The target is a tail assembly chaperone from a Caudoviricetes virus, and the sequence used here may cover just one domain of it.

Target sequence: MQKIKINATSIGREKPVVLPVTVANVKKTLEFQAKQYNDGKKLEKYFQDGQADTSDVDFLLDNNLVMANQLDNIVKYITDVLELTDEEVEKLNNASTNDVYTLSSEISSKFINPSGEEVEEGGTPSKPQQSINEH

Starting design, a 74-residue minibinder: SDIQEILREAYRHYLKEREEFLKEIVKALLSGENPEEYWKLVKEYDLFQFRFNQAMNAIASKNVIDELKDELSQ

Here is the predicted structure of the unmutated complex.
């Protein structure tokens, strides 16, 4: 089975986490991406030509909710996919937003476009496809 | 208001940058030859989106505070 490696040092995992590219993990990733996109769409009404929302307070409330919901969704996604302990969830919630976004982007992008990374578990071949280092 | 126009101009600029980001991400994905470039671009894109929302929030918050100060000063 194809696998990916995730660097989660920000939450105290010193070795890369190896995750299988299963239907379940890809589905979780697609649902996560859909949630992130759908929350962002809530702000479009403020920027349509000829349509002005007259309240900057309404924009602030909606934008704060979008950012908060997206961060919450990121924490839940990472927790579910990496099967975090309660202590690791606490570390994640105390990490910087930059670190939280970096970790979620690594996980989601690798499930969508997994490389031919080597797999160390017996019997599963690892194939470098076009990952020979010419970049 | 002037602030609302600033926010709209910033958003139009954001949409152009977003389109350029997405074009590069799709190109990297379709090439299939360098997944590391795709991973890097997705990370940069996610951070770009969050940073833009922070900037918009800061601009709108400053305007609300300034308007409240004006009303209290009468």
């Amino acid at each position: 089975m194809q696998k990916i490696k995730i660097n989660a040092t920000s939450i105290g995992r010193e070795k890369p986490v190896v995750l299988p590219v299963t239907v379940a993990n890809v589905k979780k990733t697609l649902e996560f991406q859909a949630k992130q996109y759908n929350d962002g769409k809530k702000l479009e009404k403020y920027f349509q030509d000829g349509q002005a929302d007259t309240s900057d307070v309404d924009f602030l409330l909606d934008n704060n909710l979008v950012m908060a919901n997206q961060l919450d969704n990121i924490v839940k996604y990472i927790t579910d996919v990496l099967e975090l302990t309660d202590e690791e969830v606490e570390k994640l919630n105390n990490a910087s937003t930059n670190d939280v976004y970096t970790l979620s982007s690594e996980i989601s992008s690798k499930f969508i476009n997994p490389s031919g990374e080597e797999v160390e578990e017996g019997g599963t071949p690892s194939k470098p496809q076009q990952s020979i280092n010419e970049h | 208001s002037d602030i609302q126009e600033i926010l709209r101009e910033a958003y139009r600029h954001y949409l152009k940058e977003r389109e350029e980001f997405l074009k590069e991400i799709v190109k990297a994905l379709l090439s299939g030859e360098n997944p590391e470039e795709y991973w890097k671009l997705v990370k940069e894109y996610d951070l770009f989106q969050f940073r833009f929302n922070q900037a918009m929030n800061a601009i709108a918050s400053k305007n609300v505070i300034d308007e409240l100060k004006d009303e209290l000063s009468q």

The site spans target helices and neighbouring loops. At one end, target Phe47, Phe59 and Leu60 meet binder Tyr11, Met56 and Ala60. In the middle, target Met67, Thr97 and Tyr101 surround binder Phe50. At the other end, the target stretch from Ser109 to Ser115 faces binder Leu29, Tyr38 and Trp39. The binder's second helix supplies most of the interface, supported by its first. All structures and binding outcomes here are computed predictions, with nothing measured at the bench.

## Mutant 1

E33Q with S61N gives a poorer predicted binder than the starting design, which remains the running best. Binder position 33, in a loop, holds no lasting target contact as either residue. On the second helix, Asn61 rests against target Leu60, which serine only grazes. These contacts do not explain the decline.

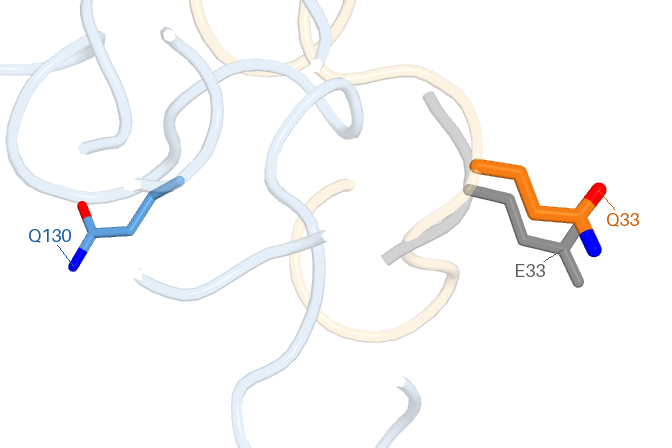
E33Q near target Gln130, with the old side chain in gray, the new one in orange and the target in blue. Each close-up shows one of several predicted models, with close polar atoms joined by dashes; the text goes by what most predictions agree on, which may be fewer bonds.

## Mutant 2

With N53T and S61D, predicted affinity decreases sharply. Binder Asn53 normally lies against target Met67 and shares a backbone hydrogen bond with target Asn63, but the mutant cannot be placed reliably. A branched threonine may strain the helix, or aspartate may be unwelcome beside hydrophobic target Leu60.

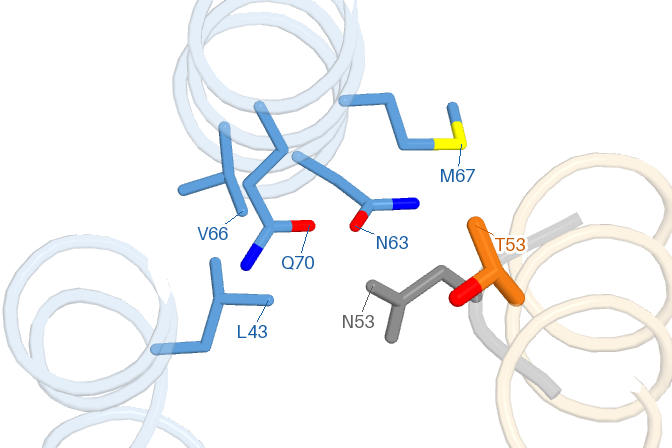
N53T, overlaid on the earlier pose, with target Asn63, Val66 and Met67.

## Mutant 3

The mutant carrying Y11F, V42Q, R51W and E67Y is expected to be a weaker binder. Binder Phe11 still meets target Phe47, and Gln42 still meets target Ser109. Removing Glu67 relieves a like-charge pairing with target Asp56, yet binder Lys43 and Asn57 lose touch with target Thr102 and Met67, respectively. No single substitution can be blamed.

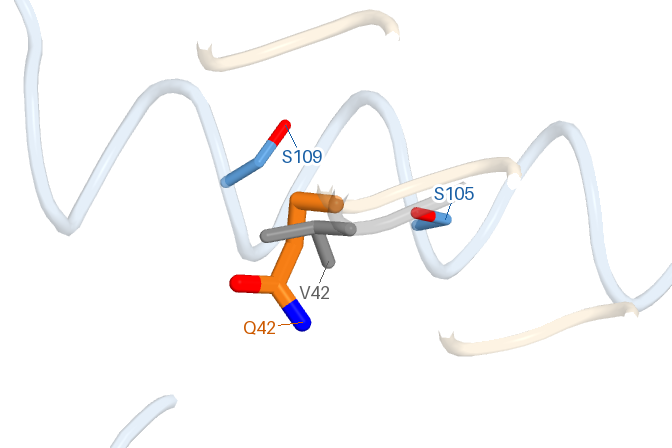
V42Q beside target Ser105 and Ser109.

## Mutant 4

K43Q and S61F leave predicted affinity essentially unchanged, and neither is kept. Binder Gln43 covers target Thr102 and Ser105 as lysine does, suggesting that the positive charge is dispensable. Phe61 makes fuller contact with target Leu60, without net benefit.

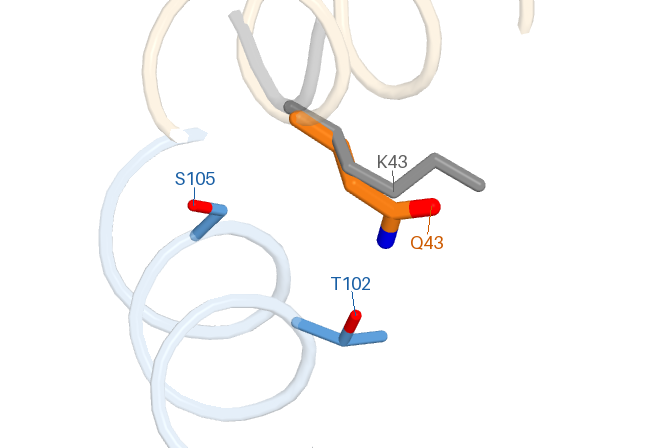
K43Q with target Thr102 and Ser105.

## Mutant 5

L7M, Y11L, Y38R and S61A together make a much poorer predicted binder, with no dependable placement on the target. In the running best, binder Tyr11 leans on target Phe47, and Tyr38 on target Ser109 and Asn113. Removing aromatic rings at both ends of the interface may be the cause.

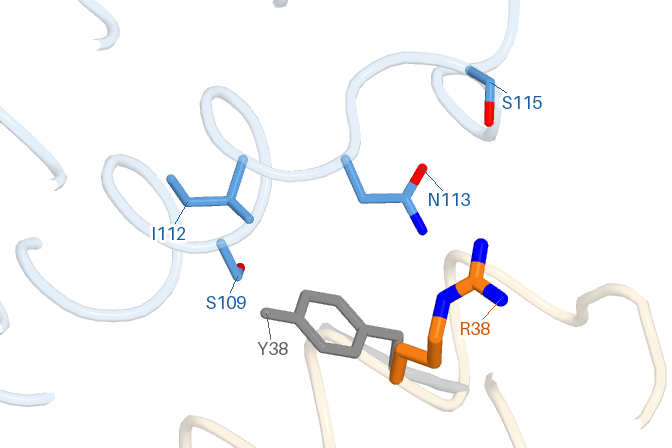
Y38R among target Ser109, Ile112, Asn113 and Ser115.

## Mutant 6

On introducing Y11F, L47Q, R51V and N57I, predicted affinity decreases steeply. The bound arrangement is too uncertain to read new contacts. Isoleucine cannot reproduce a side-chain hydrogen bond from binder Asn57 to target Asn64, and glutamine makes binder position 47 polar beside target Tyr101. Either could contribute.

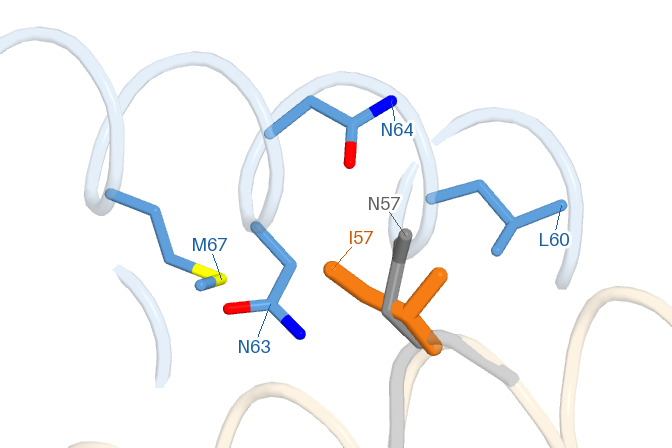
N57I facing target Leu60, Asn63, Asn64 and Met67.

## Mutant 7

Y11L plus N53M is expected to bind about as well as the running best, which stays in place. Binder Leu11 retains contact with target Phe47, so a ring seems optional here. Met53 keeps the backbone hydrogen bond and extends to target Val66, while the salt bridge between binder Arg12 and target Asp49 disappears, perhaps offsetting that gain.

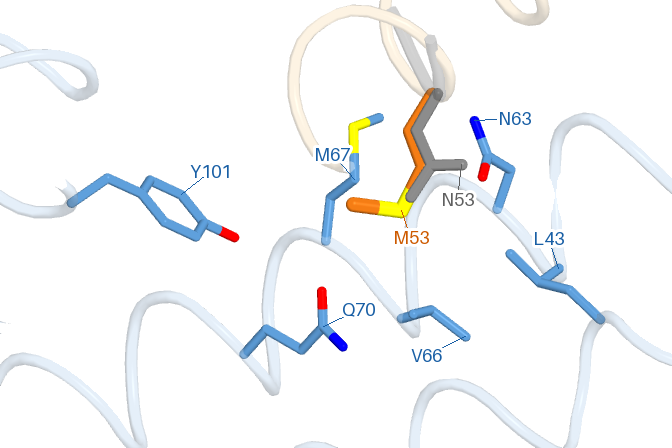
N53M alongside target Asn63, Val66 and Met67.

## Mutant 8

With W39K and M56Q, the design is expected to be a far weaker binder and finds no convincing docked position. Binder Trp39 ordinarily spreads over target Ser109, Lys110 and Ser115 and hydrogen-bonds to the Asn113 backbone. Binder Met56 touches target Phe47 and Phe59. The polar replacements probably sacrifice burial at both patches, and the new lysine may repel target Lys110.

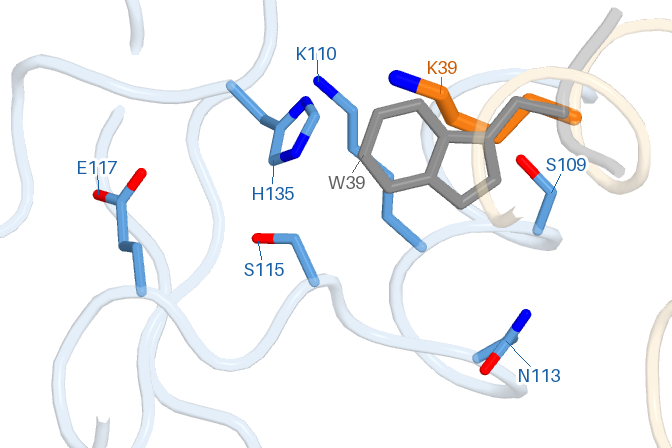
W39K near target Ser109, Lys110, Asn113 and Ser115.

## Mutant 9

Q4H and F50D produce a far poorer predicted binder, whose position on the target is unresolved. Binder Gln4 is peripheral, whereas Phe50 nestles among target Met67, Thr97 and Tyr101. Putting a charge into that largely hydrophobic patch is the likelier cause, though it is not tested alone.

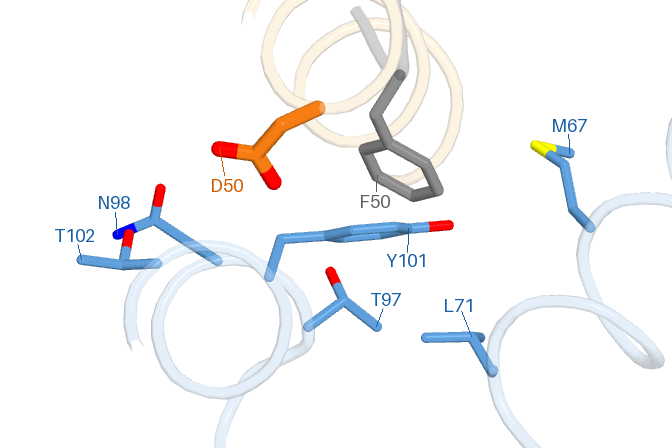
F50D amid target Met67, Thr97 and Tyr101.

## Mutant 10

Under K43T, R51S, N53L and N63G, predicted affinity holds roughly level, and the running best stands. Binder Thr43 and Leu53 preserve their predecessors' contacts, while Gly63 gives up a hydrogen bond to target Asp56. Binder Trp39 gains target Glu106 but loses Ser109 and its bond to Asn113, apparently at little net cost.

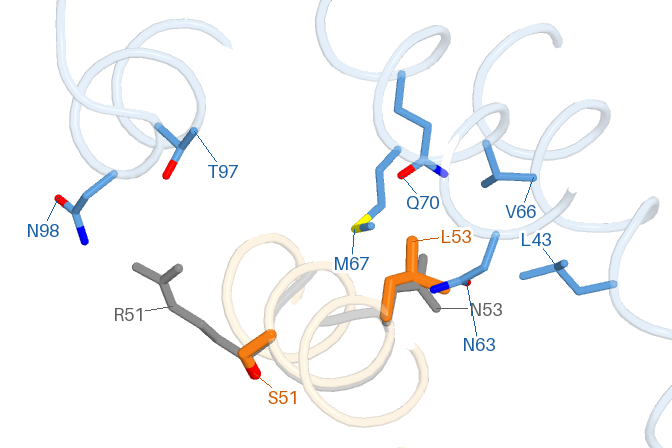
N53L and R51S with target Asn63, Met67 and Asn98.

## Mutant 11

With Q4N and L29Y, predicted affinity increases, and this mutant becomes the running best. Both substitutions sit on the binder's first helix. Asn4 only brushes target Thr54, and Tyr29 meets target Asn113 as leucine did. Elsewhere, binder Asn63 settles against target Asp56. Tyrosine's broad ring and hydroxyl may suit the polar target loop, but the credit belongs to the pair.

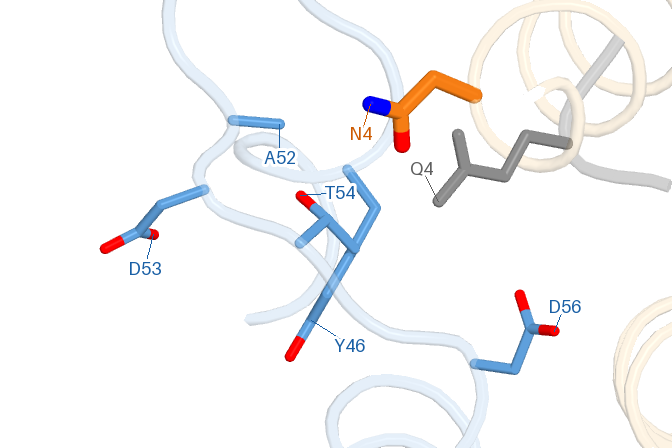
Q4N beside target Ala52, Asp53, Thr54 and Asp56.

## Mutant 12

D46N, L47V, R51F and M56L yield a poorer predicted binder. Binder Asn46 maintains the hydrogen bond to target Ser105. However, Val47 scarcely reaches target Asn98 and Tyr101, and Leu56 holds target Phe59 but loses Phe47. Shorter reach at these positions plausibly explains the decline.

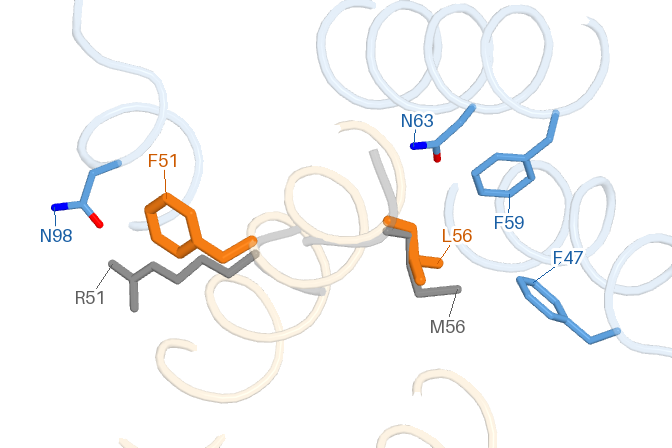
M56L and R51F with target Phe47, Phe59 and Asn98.

## Mutant 13

Combining L22N, K43I, N53L and N63G gives a design expected to be a stronger binder, and all four enter the running best. Binder Ile43 adds target Glu106 to lysine's contacts with Thr102 and Ser105, and binder Asp46 fits more closely against that serine. Leu53 keeps the old contacts, Gly63 loses its bond to target Asp56, and Asn22 stays off the interface. N53L and N63G also appear in the neutral mutant 10, which points toward Ile43 or Asn22, although the backgrounds differ.

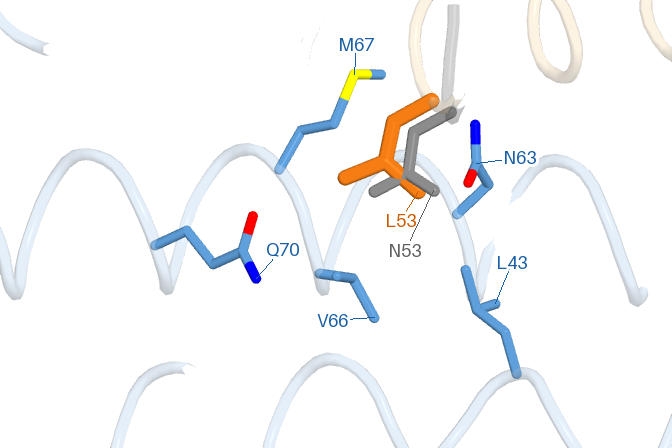
N53L next to target Asn63, Val66 and Met67.

## Mutant 14

R8L with Q49N makes a better predicted binder, and both are carried forward. Whereas binder Arg8 only skims target Phe47, Leu8 lies against the target loop at Gly50 and Gln51. Binder Asn4 trades a hydrogen bond to target Asp53 for one to Thr54, and binder Leu7 gains target Phe47. Position 49 makes no lasting contact, so improved seating of the first helix is a reasonable inference.

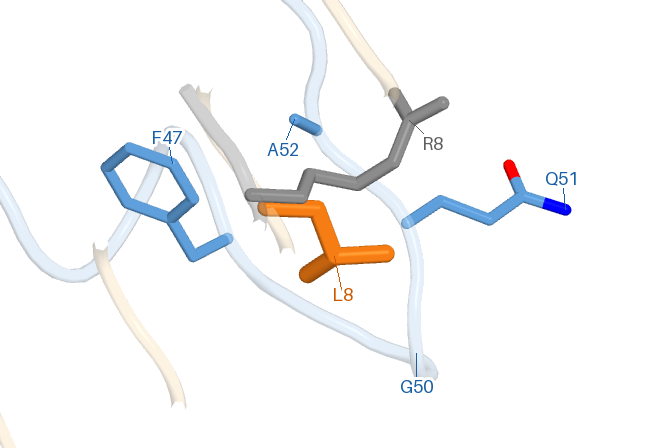
R8L with target Phe47, Gly50, Gln51 and Ala52.

## Mutant 15

After W39T and M56Y, predicted affinity decreases. Binder Thr39 touches target Glu106 and hydrogen-bonds to Ser109, but forfeits tryptophan's hold on Lys110 and the Asn113 backbone. Binder Tyr56 keeps target Phe59 and loses Phe47. The new contacts seem insufficient to replace the old.

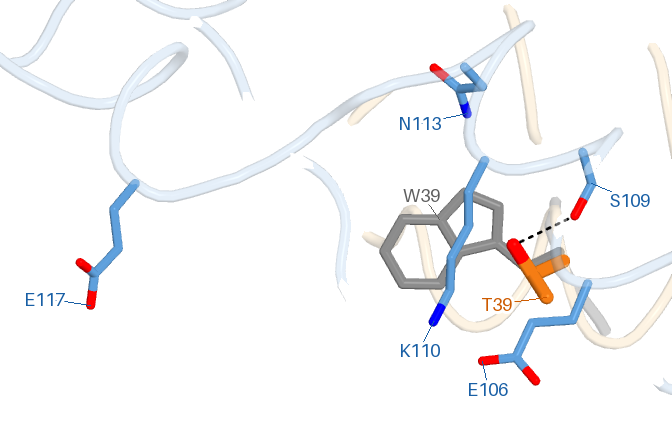
W39T among target Glu106, Ser109, Lys110 and Asn113.

## Mutant 16

The Y11R and L47Q mutant is expected to be a weaker binder. Binder Arg11 still reaches target Phe47, but Leu7 loses target Phe47 and Thr54. Binder Gln47 exchanges leucine's close fit against target Asn98 and Tyr101 for hydrogen bonds to Asn98 and Thr102. Such bonds compete with water and may not repay the lost burial.

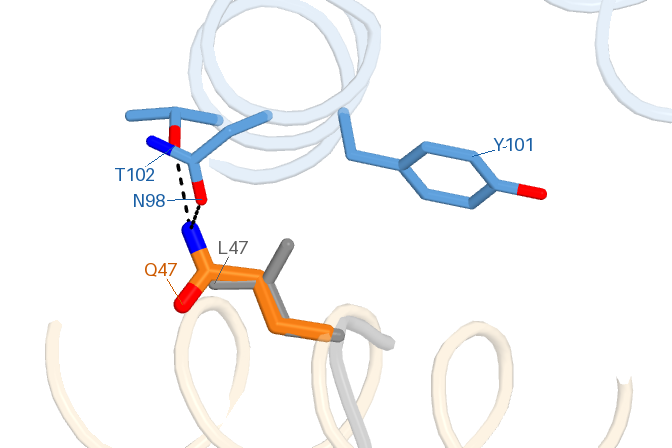
L47Q facing target Asn98, Tyr101 and Thr102.

## Mutant 17

L47A and F50L result in a poorer predicted binder. Binder Ala47 no longer engages the target, and Leu50 retains target Tyr101 while losing Met67 and Thr97. The smaller side chains probably underfill the centre of the interface.

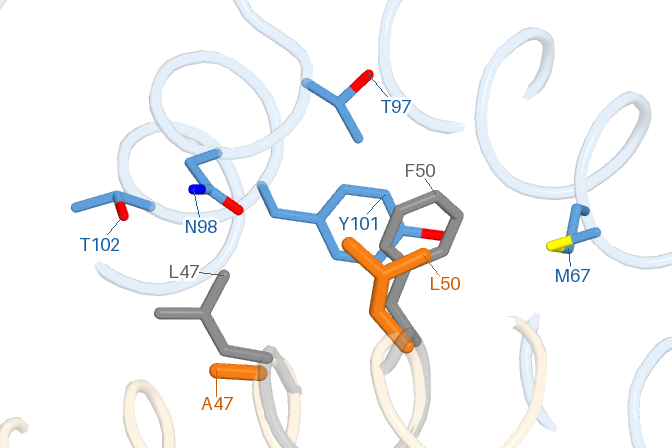
F50L and L47A with target Met67, Thr97, Asn98 and Tyr101.

## Mutant 18

With L7F and F50T, predicted affinity decreases. Binder Phe7 meets target Phe47, Thr54 and Phe59 just as leucine does, although neighbouring Leu8 shifts from target Gly50 and Gln51 to Ala52. Binder Thr50 reaches only target Tyr101, again suggesting that this position benefits from a large ring.

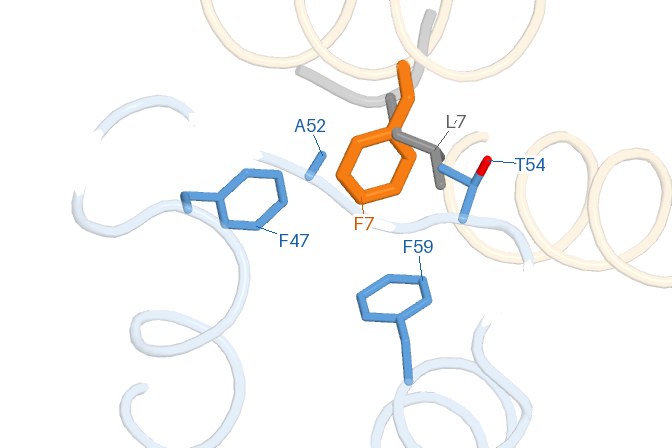
L7F near target Phe47, Ala52, Thr54 and Phe59.

## The final design and what the target favors

The overall best is mutant 14, a far better predicted binder than the start, with a confidently modelled interface. It carries Q4N, R8L, L22N, L29Y, K43I, Q49N, N53L and N63G.

Final sequence: SDINEILLEAYRHYLKEREEFNKEIVKAYLSGENPEEYWKLVIEYDLFNFRFLQAMNAIASKGVIDELKDELSQ

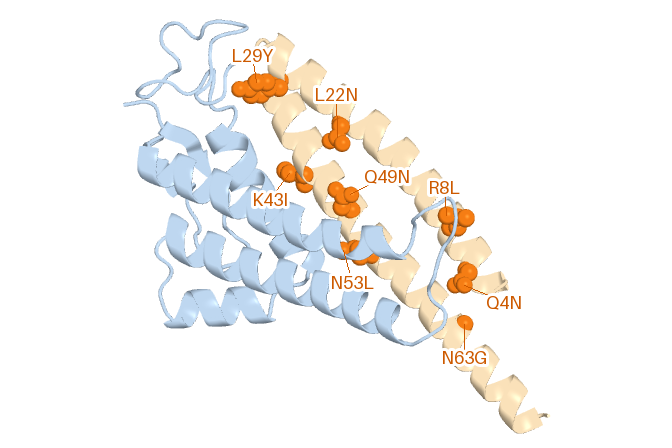
The final complex, with the target in pale blue, the binder in pale orange and side chains that differ from the start as orange spheres.

The predictions favor large hydrophobic side chains along the binder's second helix: Phe50 against target Met67 and Tyr101, Leu47 beside it, flexible Met56 spanning target Phe47 and Phe59, and Trp39 covering target Ser109 and Lys110. Binder Asp46 and Asn57 add hydrogen bonds to target Ser105 and Asn64. Around this core, the favored design places Asn4 and Leu8 at the target's Gly50 to Thr54 loop, Tyr29 by target Asn113, and Ile43 over target Thr102 and Glu106. Binder positions 43 and 53 accept several side chains.

Because substitutions always come in groups, individual preferences remain inferences. Still, every mutant that alters binder position 39, 47, 50 or 56 has lower predicted affinity, so the predictions argue against making those side chains smaller, more polar or charged.